Side-chain changes in a nanobody designed against a bacterial ribonucleoside-diphosphate reductase

The target was a ribonucleoside-diphosphate reductase from bacteria, possibly a single domain of it: MHAIIYTKPNCPKCRLTDARLSMPHTTRLATDDDYTRFRAKGYQSMPVVQVYRGGTVVDEWSDLQVDSINRWNHA

The starting nanobody, numbered sequentially along its chain: QVQLQESGGGLVQPGGSLRLSCAASGSIFGLDVMGWYRQAPGKQRELVAAIFSGGTTVYADSVKGRFTISRDNAKNTVYLQMNSLKPEDTAVYYCTADNLSRRLDYWGQGTQVTVSS

Computed backbone of the complex, before any changes:
């Protein structure tokens, strides 16, 4: 399993999520297409995090979510 | 280097309150986030609350409405007001601080909070 953390410039919440999520992950600066997809899902705040098992998203969230970080750090 | 010193832990009955304090000293420039983790016996530590230098706060759902994090930037001190304490809140509480741009994190030695009748 791995996570992708979508970020924006000057995003302290993104940096803390990156620093505190201990599961395997990468960060990616969001593209315009990414923003379009995320807004369509109702996400309005960065970061957006997607957790993959193989090619399937098995969890996702937006903003800094303490419980999501704790959940995946404990998995 | 940054040193973090926690205080305010102790024994309290269910429904009671405690206030934790954590003072940062040393090379304290650039501490973007201060916060609290906790670790109960036999469990992994978990993030409880954090506060950014601009005042933004985040909480674990299990403590929302009961705990309030605050900071005094002039004193480089973070506080955790813990109200309506439950036995499930029993843990060692660790103060944390982050310099996010340098990817440096700092941890205190911990303070015991015990909620028991």
């Amino acid at each position: 399993m791995h996570a992708i953390i979508y970020t924006k410039p000057n995003c302290p919440k993104c940096r803390l999520t990156d620093a505190r999520l201990s599961m395997p992950h990468t960060t990616r600066l969001a593209t315009d297409d990414d923003y379009t997809r995320f807004r369509a899902k109702g996400y309005q705040s960065m970061p957006v995090v997607q957790v993959y098992r193989g090619g399937t998203v098995v969890d996702e969230w937006s903003d800094l979510q303490v419980d999501s970080i704790n959940r995946w750090n404990h998995a | 280097q940054v040193q973090l010193q926690e205080s305010g832990g102790g024994l309290v009955q269910p429904g009671g309150s405690l206030r934790l304090s954590c003072a940062a000293s040393g090379s304290i420039f650039g501490l973007d986030v201060m916060g609290w983790y906790r670790q109960a016996p036999g469990k992994q530590r978990e993030l409880v609350a954090a506060i950014f230098s601009g005042g933004t706060t985040v909480y674990a759902d299990s403590v929302k409405g009961r705990f309030t994090i605050s900071r005094d930037n002039a004193k480089n001190t973070v506080y955790l007001q813990m109200n309506s304490l439950k036995p499930e809140d029993t843990a060692v509480y660790y103060c944390t601080a982050d310099n996010l741009s340098r990817r440096l994190d700092y941890w205190g030695q911990g303070t015991q909070v015990t909620v028991s009748s």

All structures and outcomes described here were computed, not measured.

The first variant changed T to I at position 96, D to S at 98 and S to G at 101, all in the binder's CDR3. Relative to the starting design, these mutations were predicted to benefit binding. The salt bridge from D98 to the target's R20 became a hydrogen bond from S98, while positions 96 and 101 still only grazed target R20 and R15. Since binder D105 also paired with R20, a second carboxylate may have been unnecessary, though no mutation was tested alone. This variant became the parent.

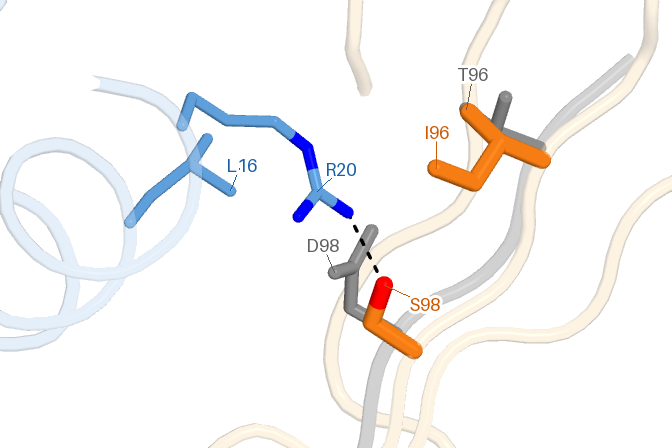
D to S at 98 and T to I at 96 near target L16 and R20, with old side chains gray, new ones orange and target residues blue. Throughout, dashed lines are the polar contacts of just the one model drawn; the text follows the consensus of the predictions, so the two can differ.

The next variant combined F to I at 52 and V to R at 58, in CDR2, with S to Q at 98. Its predicted affinity was far below the parent's, and no reliable complex emerged. Binder F52 had rested against target P12, K13, L16 and L64, and V58 against L64 and V66. Removing a ring and adding a charge probably suited this largely nonpolar patch poorly.

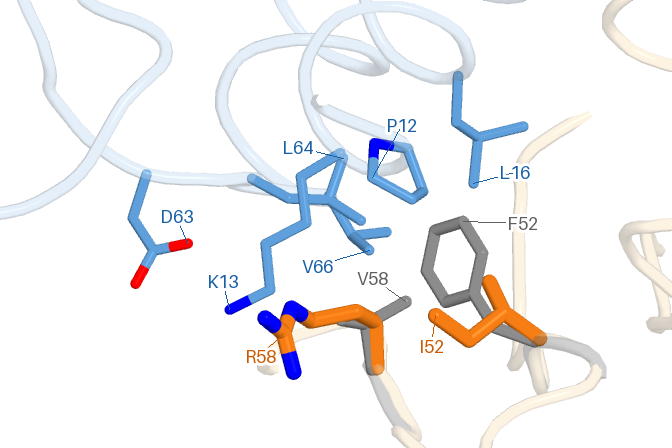
V to R at 58 and F to I at 52, overlaid on the parent's pose by target P12, K13, L16, L64 and V66.

Versus the parent, a variant with F to Y at 52 and S to R at 98 was probably a much weaker binder. Its placement was uncertain. Tyrosine added a hydroxyl to a ring with mostly nonpolar neighbors, and arginine put a positive charge where serine had hydrogen-bonded to target R20. Either could have been costly.

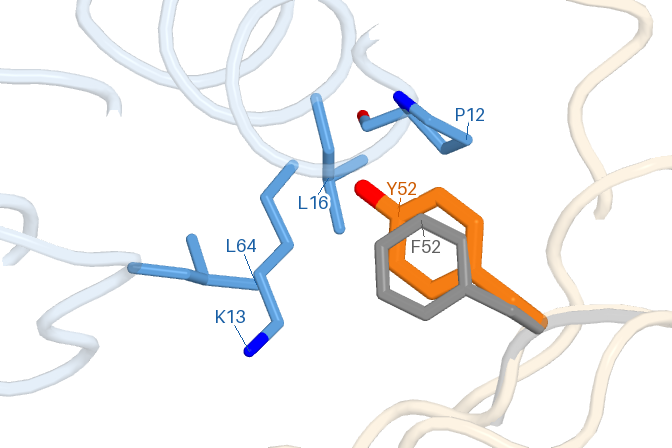
F to Y at 52, overlaid on the parent's pose by target P12, K13, L16 and L64.

Changing I to L at 96, S to Y at 98 and L to R at 100 amounted to a large predicted downgrade from the parent. No dependable pose was found. Binder L100 had lain against target R15 and L16, so arginine there may have met charge repulsion, while tyrosine demanded much more room than serine beside target R20.

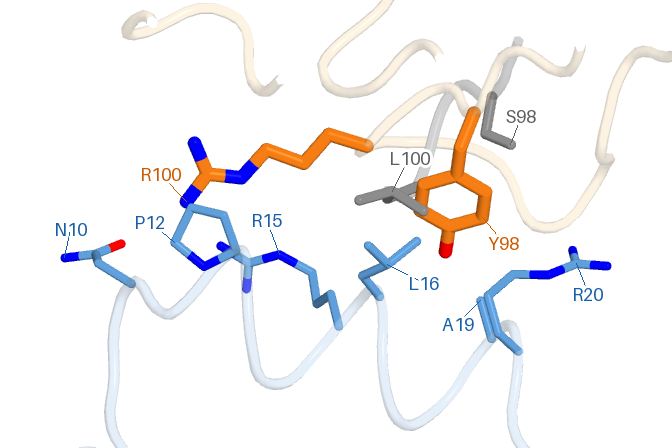
L to R at 100 and S to Y at 98, with target P12, R15, L16, A19 and R20.

With T to I at 56 in CDR2, L to G at 100 and G to D at 101, the binder ranked far below the parent in predicted binding. Its position on the target was unresolved. T56 and G101 had only brushed target K13 and R15, so the loss of the leucine's packing against R15 and L16 was the likeliest cause.

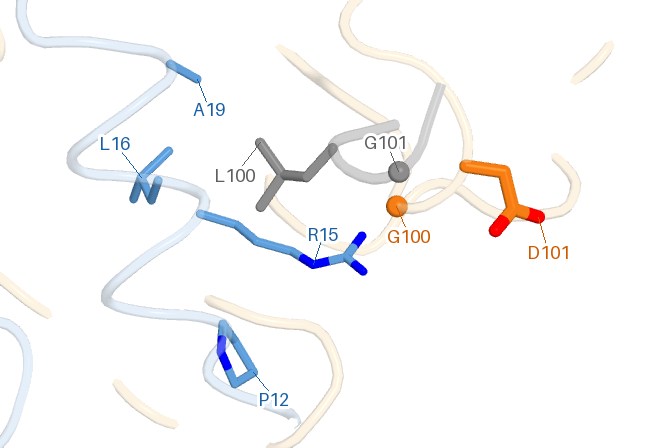
L to G at 100 and G to D at 101, overlaid on the parent's pose by target P12, R15, L16 and A19.

Modelled binding after F to Y at 52, Y to E at 59 and L to F at 100 was much worse than the parent's, with no trustworthy arrangement of the two proteins. Binder Y59, in CDR2, had made little contact with target V66. The other mutations enlarged two side chains that shared target L16, and may have crowded it.

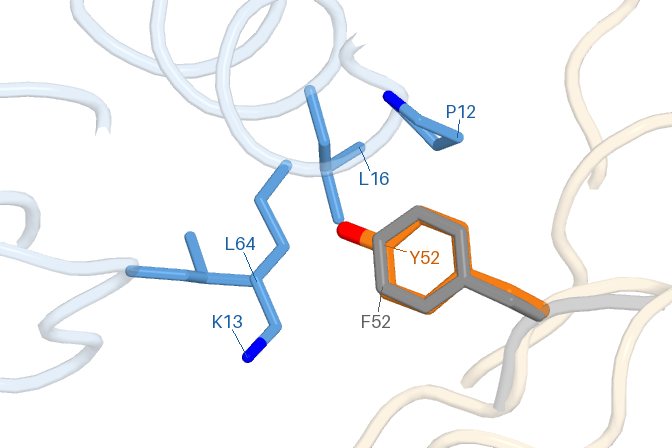
F to Y at 52, superimposed on the parent's pose near target P12, K13, L16 and L64.

Together, F to W at 52, Y to I at 59 and S to D at 98 were predicted to be highly detrimental relative to the parent. The complex could not be placed reliably. Aspartate at 98 had paired with target R20 in the starting design, so suspicion fell more on the other two, especially the bulky tryptophan facing target P12 and L16.

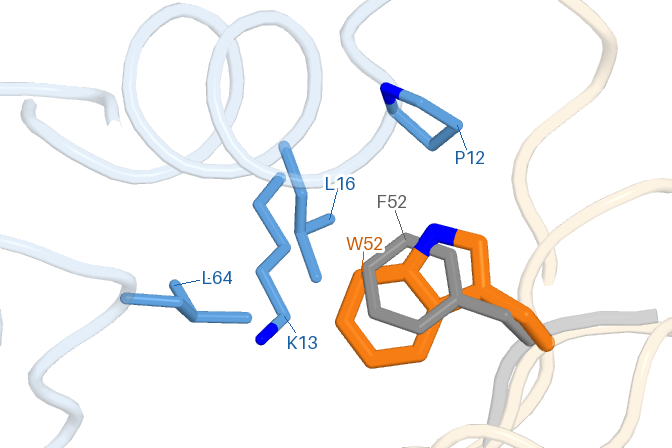
F to W at 52, overlaid on the parent's pose by target P12, K13, L16 and L64.

For the variant with V to A at 33, in CDR1, and Y to F at 59, predicted affinity was higher than the parent's. Valine had packed against target L16, which alanine scarcely reached, and position 59 still only skimmed target V66. These contacts did not explain the gain, although alanine may have left more room around L16. Both mutations were carried into the new parent.

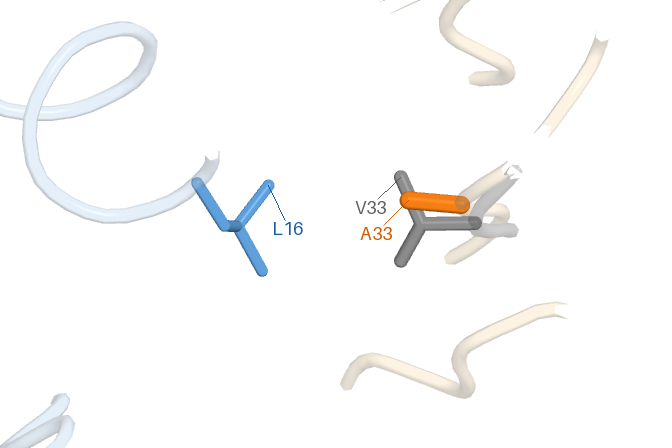
V to A at 33, beside target L16.

Against this parent, the variant with A to L at 33 and F to M at 52 was probably a far weaker binder. Leucine restored packing on target L16, and binder D32 gained a salt bridge to target R15. Methionine, however, kept only target P12 and L16, losing K13 and L64. The new contacts apparently could not offset the loss of the broad ring, or the leucine was itself too large.

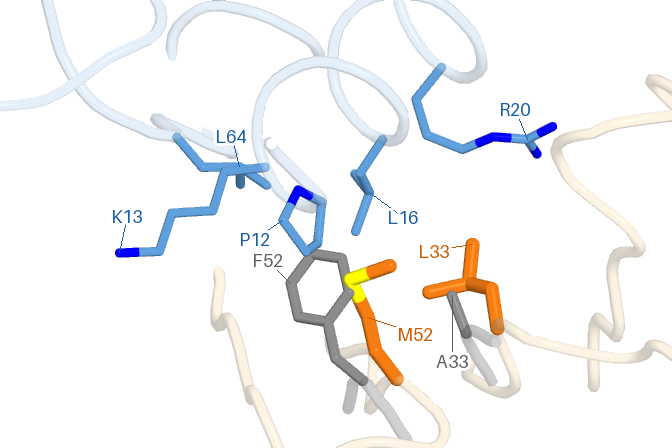
F to M at 52 and A to L at 33, with target P12, K13, L16, R20 and L64.

The pairing of F to Y at 59 with L to F at 100 was a steep predicted downgrade from the parent. Contacts hardly changed: position 59 still grazed target V66, and F100 lay on target R15 and L16 as leucine had. Because earlier parents had carried Y59, a poorer fit of the ring at 100 seemed the more plausible cause, though the contacts did not show it.

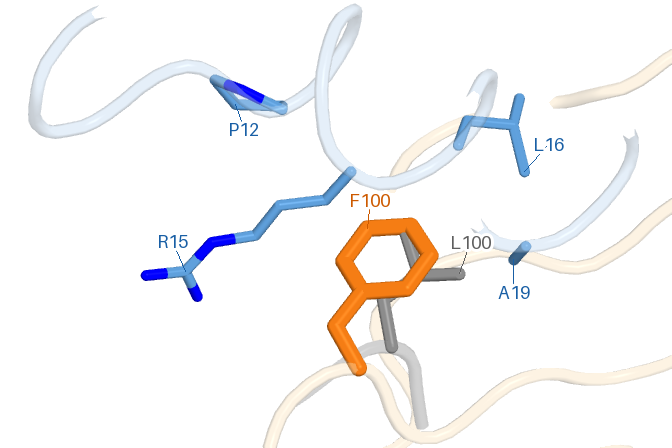
L to F at 100, with target P12, R15, L16 and A19.

With D to Q at 32, in CDR1, and F to K at 52, the binder was expected to rank far beneath the parent. It had no well-defined pose. Glutamine removed a negative charge at the edge of target R15, and lysine replaced a nonpolar ring with a positive charge near target K13, probably a poor match.

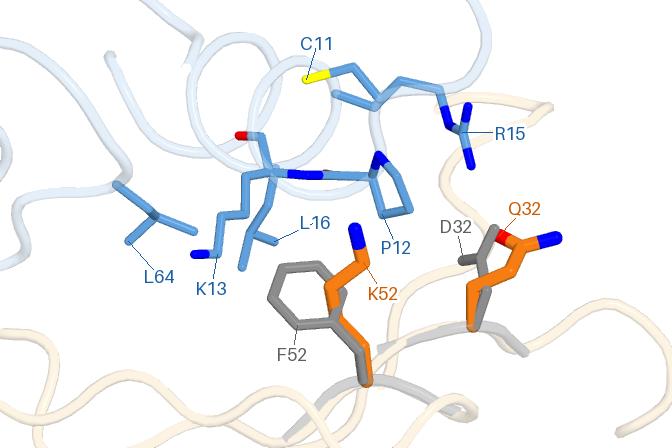
F to K at 52 and D to Q at 32, overlaid on the parent's pose by target P12, K13, R15, L16 and L64.

After L to I at 100 and D to I at 105, both in CDR3, computed binding was much poorer than the parent's, and the pose was doubtful. Isoleucine at 105 could not keep the salt bridge to target R20. At 100 it stayed hydrophobic, but its branch near the backbone may have fitted target R15 and L16 less well.

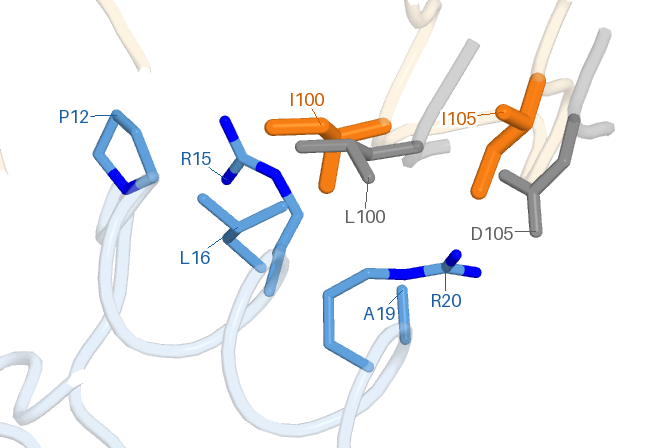
L to I at 100 and D to I at 105, with target P12, R15, L16, A19 and R20.

Introducing D to Y at 32 and R to W at 103, in CDR3, was likely very harmful to binding relative to the parent. No convincing complex formed in the prediction. Binder R103 had made a salt bridge with target D18, and D32 had sat at the margin of target R15. Two aromatic rings thus replaced complementary charges, which may explain the loss.

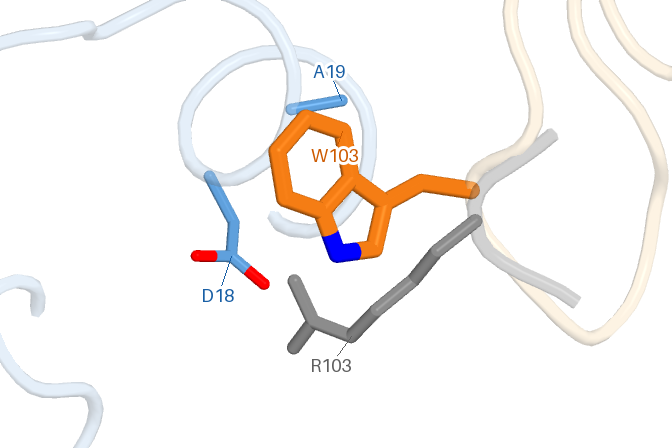
R to W at 103, overlaid on the parent's pose by target D18 and A19.

The variant with T to W at 56 and V to L at 58 had far lower predicted affinity than the parent and no settled orientation. Leucine kept the nonpolar character that suited target L64 and V66 but reached farther than valine, while tryptophan added bulk near target K13. Crowding along CDR2 was a possible cause.

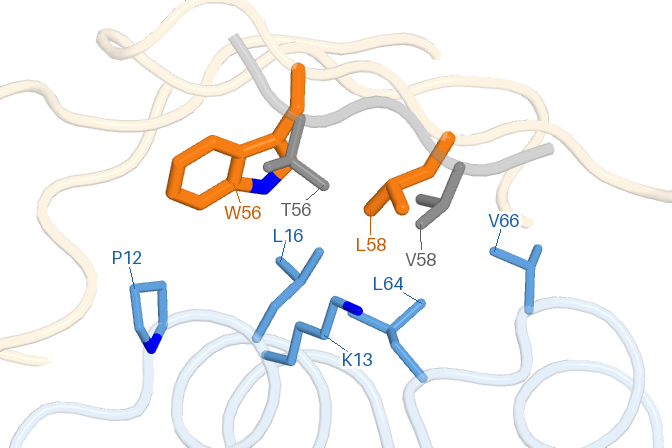
V to L at 58 and T to W at 56, with target P12, K13, L16, L64 and V66.

Compared with the parent, a variant bearing F to S at 52, F to D at 59 and D to A at 105 probably bound far more weakly. Its docking was uncertain. Serine was presumably too small to span target P12, K13, L16 and L64, alanine could not pair with target R20, and aspartate brought a charge near target V66.

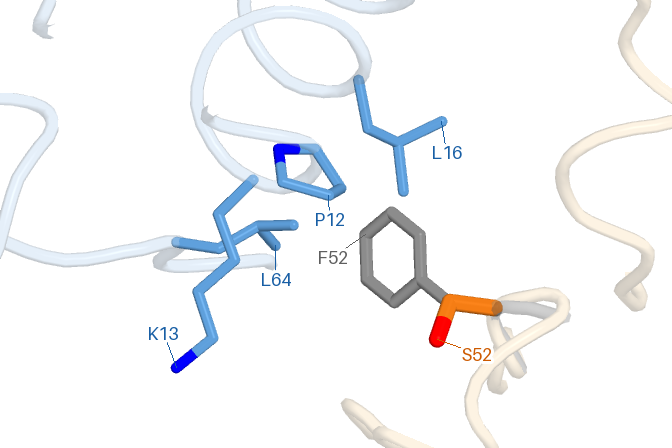
F to S at 52, overlaid on the parent's pose by target P12, K13, L16 and L64.

Combining F to Y at 52 with D to N at 105 gave a major predicted downgrade from the parent. Tyrosine kept target P12 and hydrogen-bonded to R15, but lost K13, L16 and L64. Asparagine made only slight contact with target R20, which now packed against the binder's framework residue L47. The new contacts seemed a poor trade for broad packing and a salt bridge.

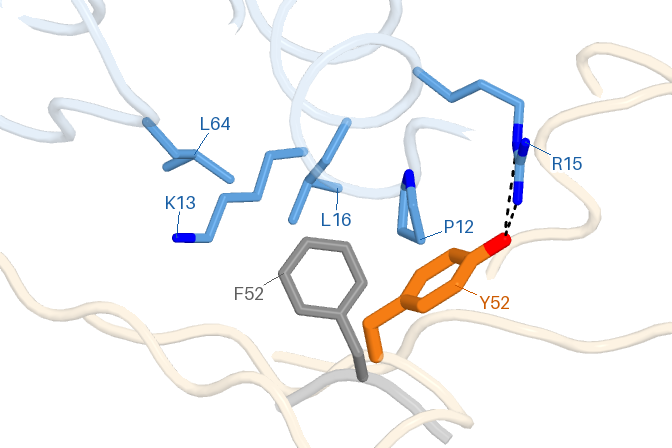
F to Y at 52, with target P12, K13, R15, L16 and L64.

With L to Q at 100 and R to Y at 103, the binder likely ranked far below the parent, and its pose could not be established. Glutamine put a polar amide where leucine had covered target R15 and L16, and tyrosine lacked the charge to pair with target D18. Both could have loosened the hold of CDR3.

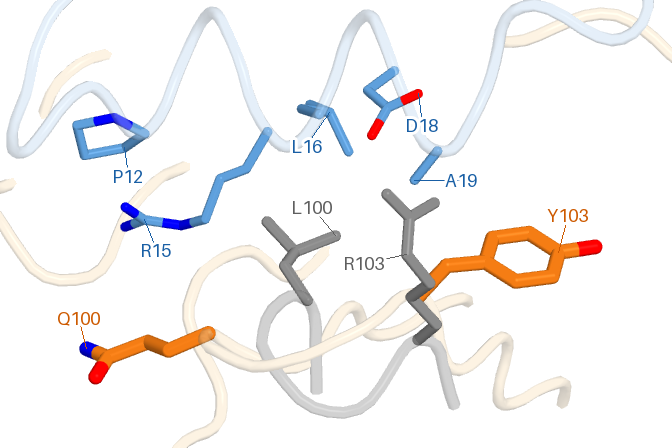
R to Y at 103 and L to Q at 100, with target P12, R15, L16, D18 and A19.

The best design overall carried V to A at 33, Y to F at 59, T to I at 96, D to S at 98 and S to G at 101. It was predicted to bind better than the starting design, with a confidently modelled interface: QVQLQESGGGLVQPGGSLRLSCAASGSIFGLDAMGWYRQAPGKQRELVAAIFSGGTTVFADSVKGRFTISRDNAKNTVYLQMNSLKPEDTAVYYCIASNLGRRLDYWGQGTQVTVSS

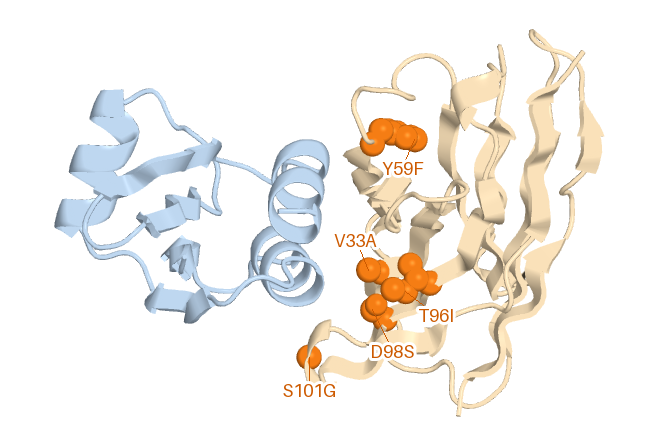
The whole final complex, with the target pale blue, the binder pale orange and side chains that differ from the start as orange spheres.

The predictions favored closely fitted nonpolar side chains at three binder positions: phenylalanine at 52 across target P12, K13, L16 and L64, valine at 58 on L64 and V66, and leucine at 100 on R15 and L16. They also favored complementary charges along the same target helix as L16, with binder R103 pairing with D18 and binder D105 with R20. Target R20 further took a hydrogen bond from a small serine at 98 and packing from binder I96 and Y37. Small residues at 33 and 101 and phenylalanine at 59 belonged to the favored combinations.

The binder's framework, never varied, supplied the rest. Q44 and R45 met target H74, L47 engaged V66 and N70, and D61 made a backbone hydrogen bond with D67 despite their like charges.

The predictions disfavored every variant that altered F52, V58 or L100, even conservatively, or removed the charge at 103 or 105, and a new contact elsewhere never made up the difference. Because mutations always came in groups, these preferences were inferences about combinations rather than proven effects of single residues.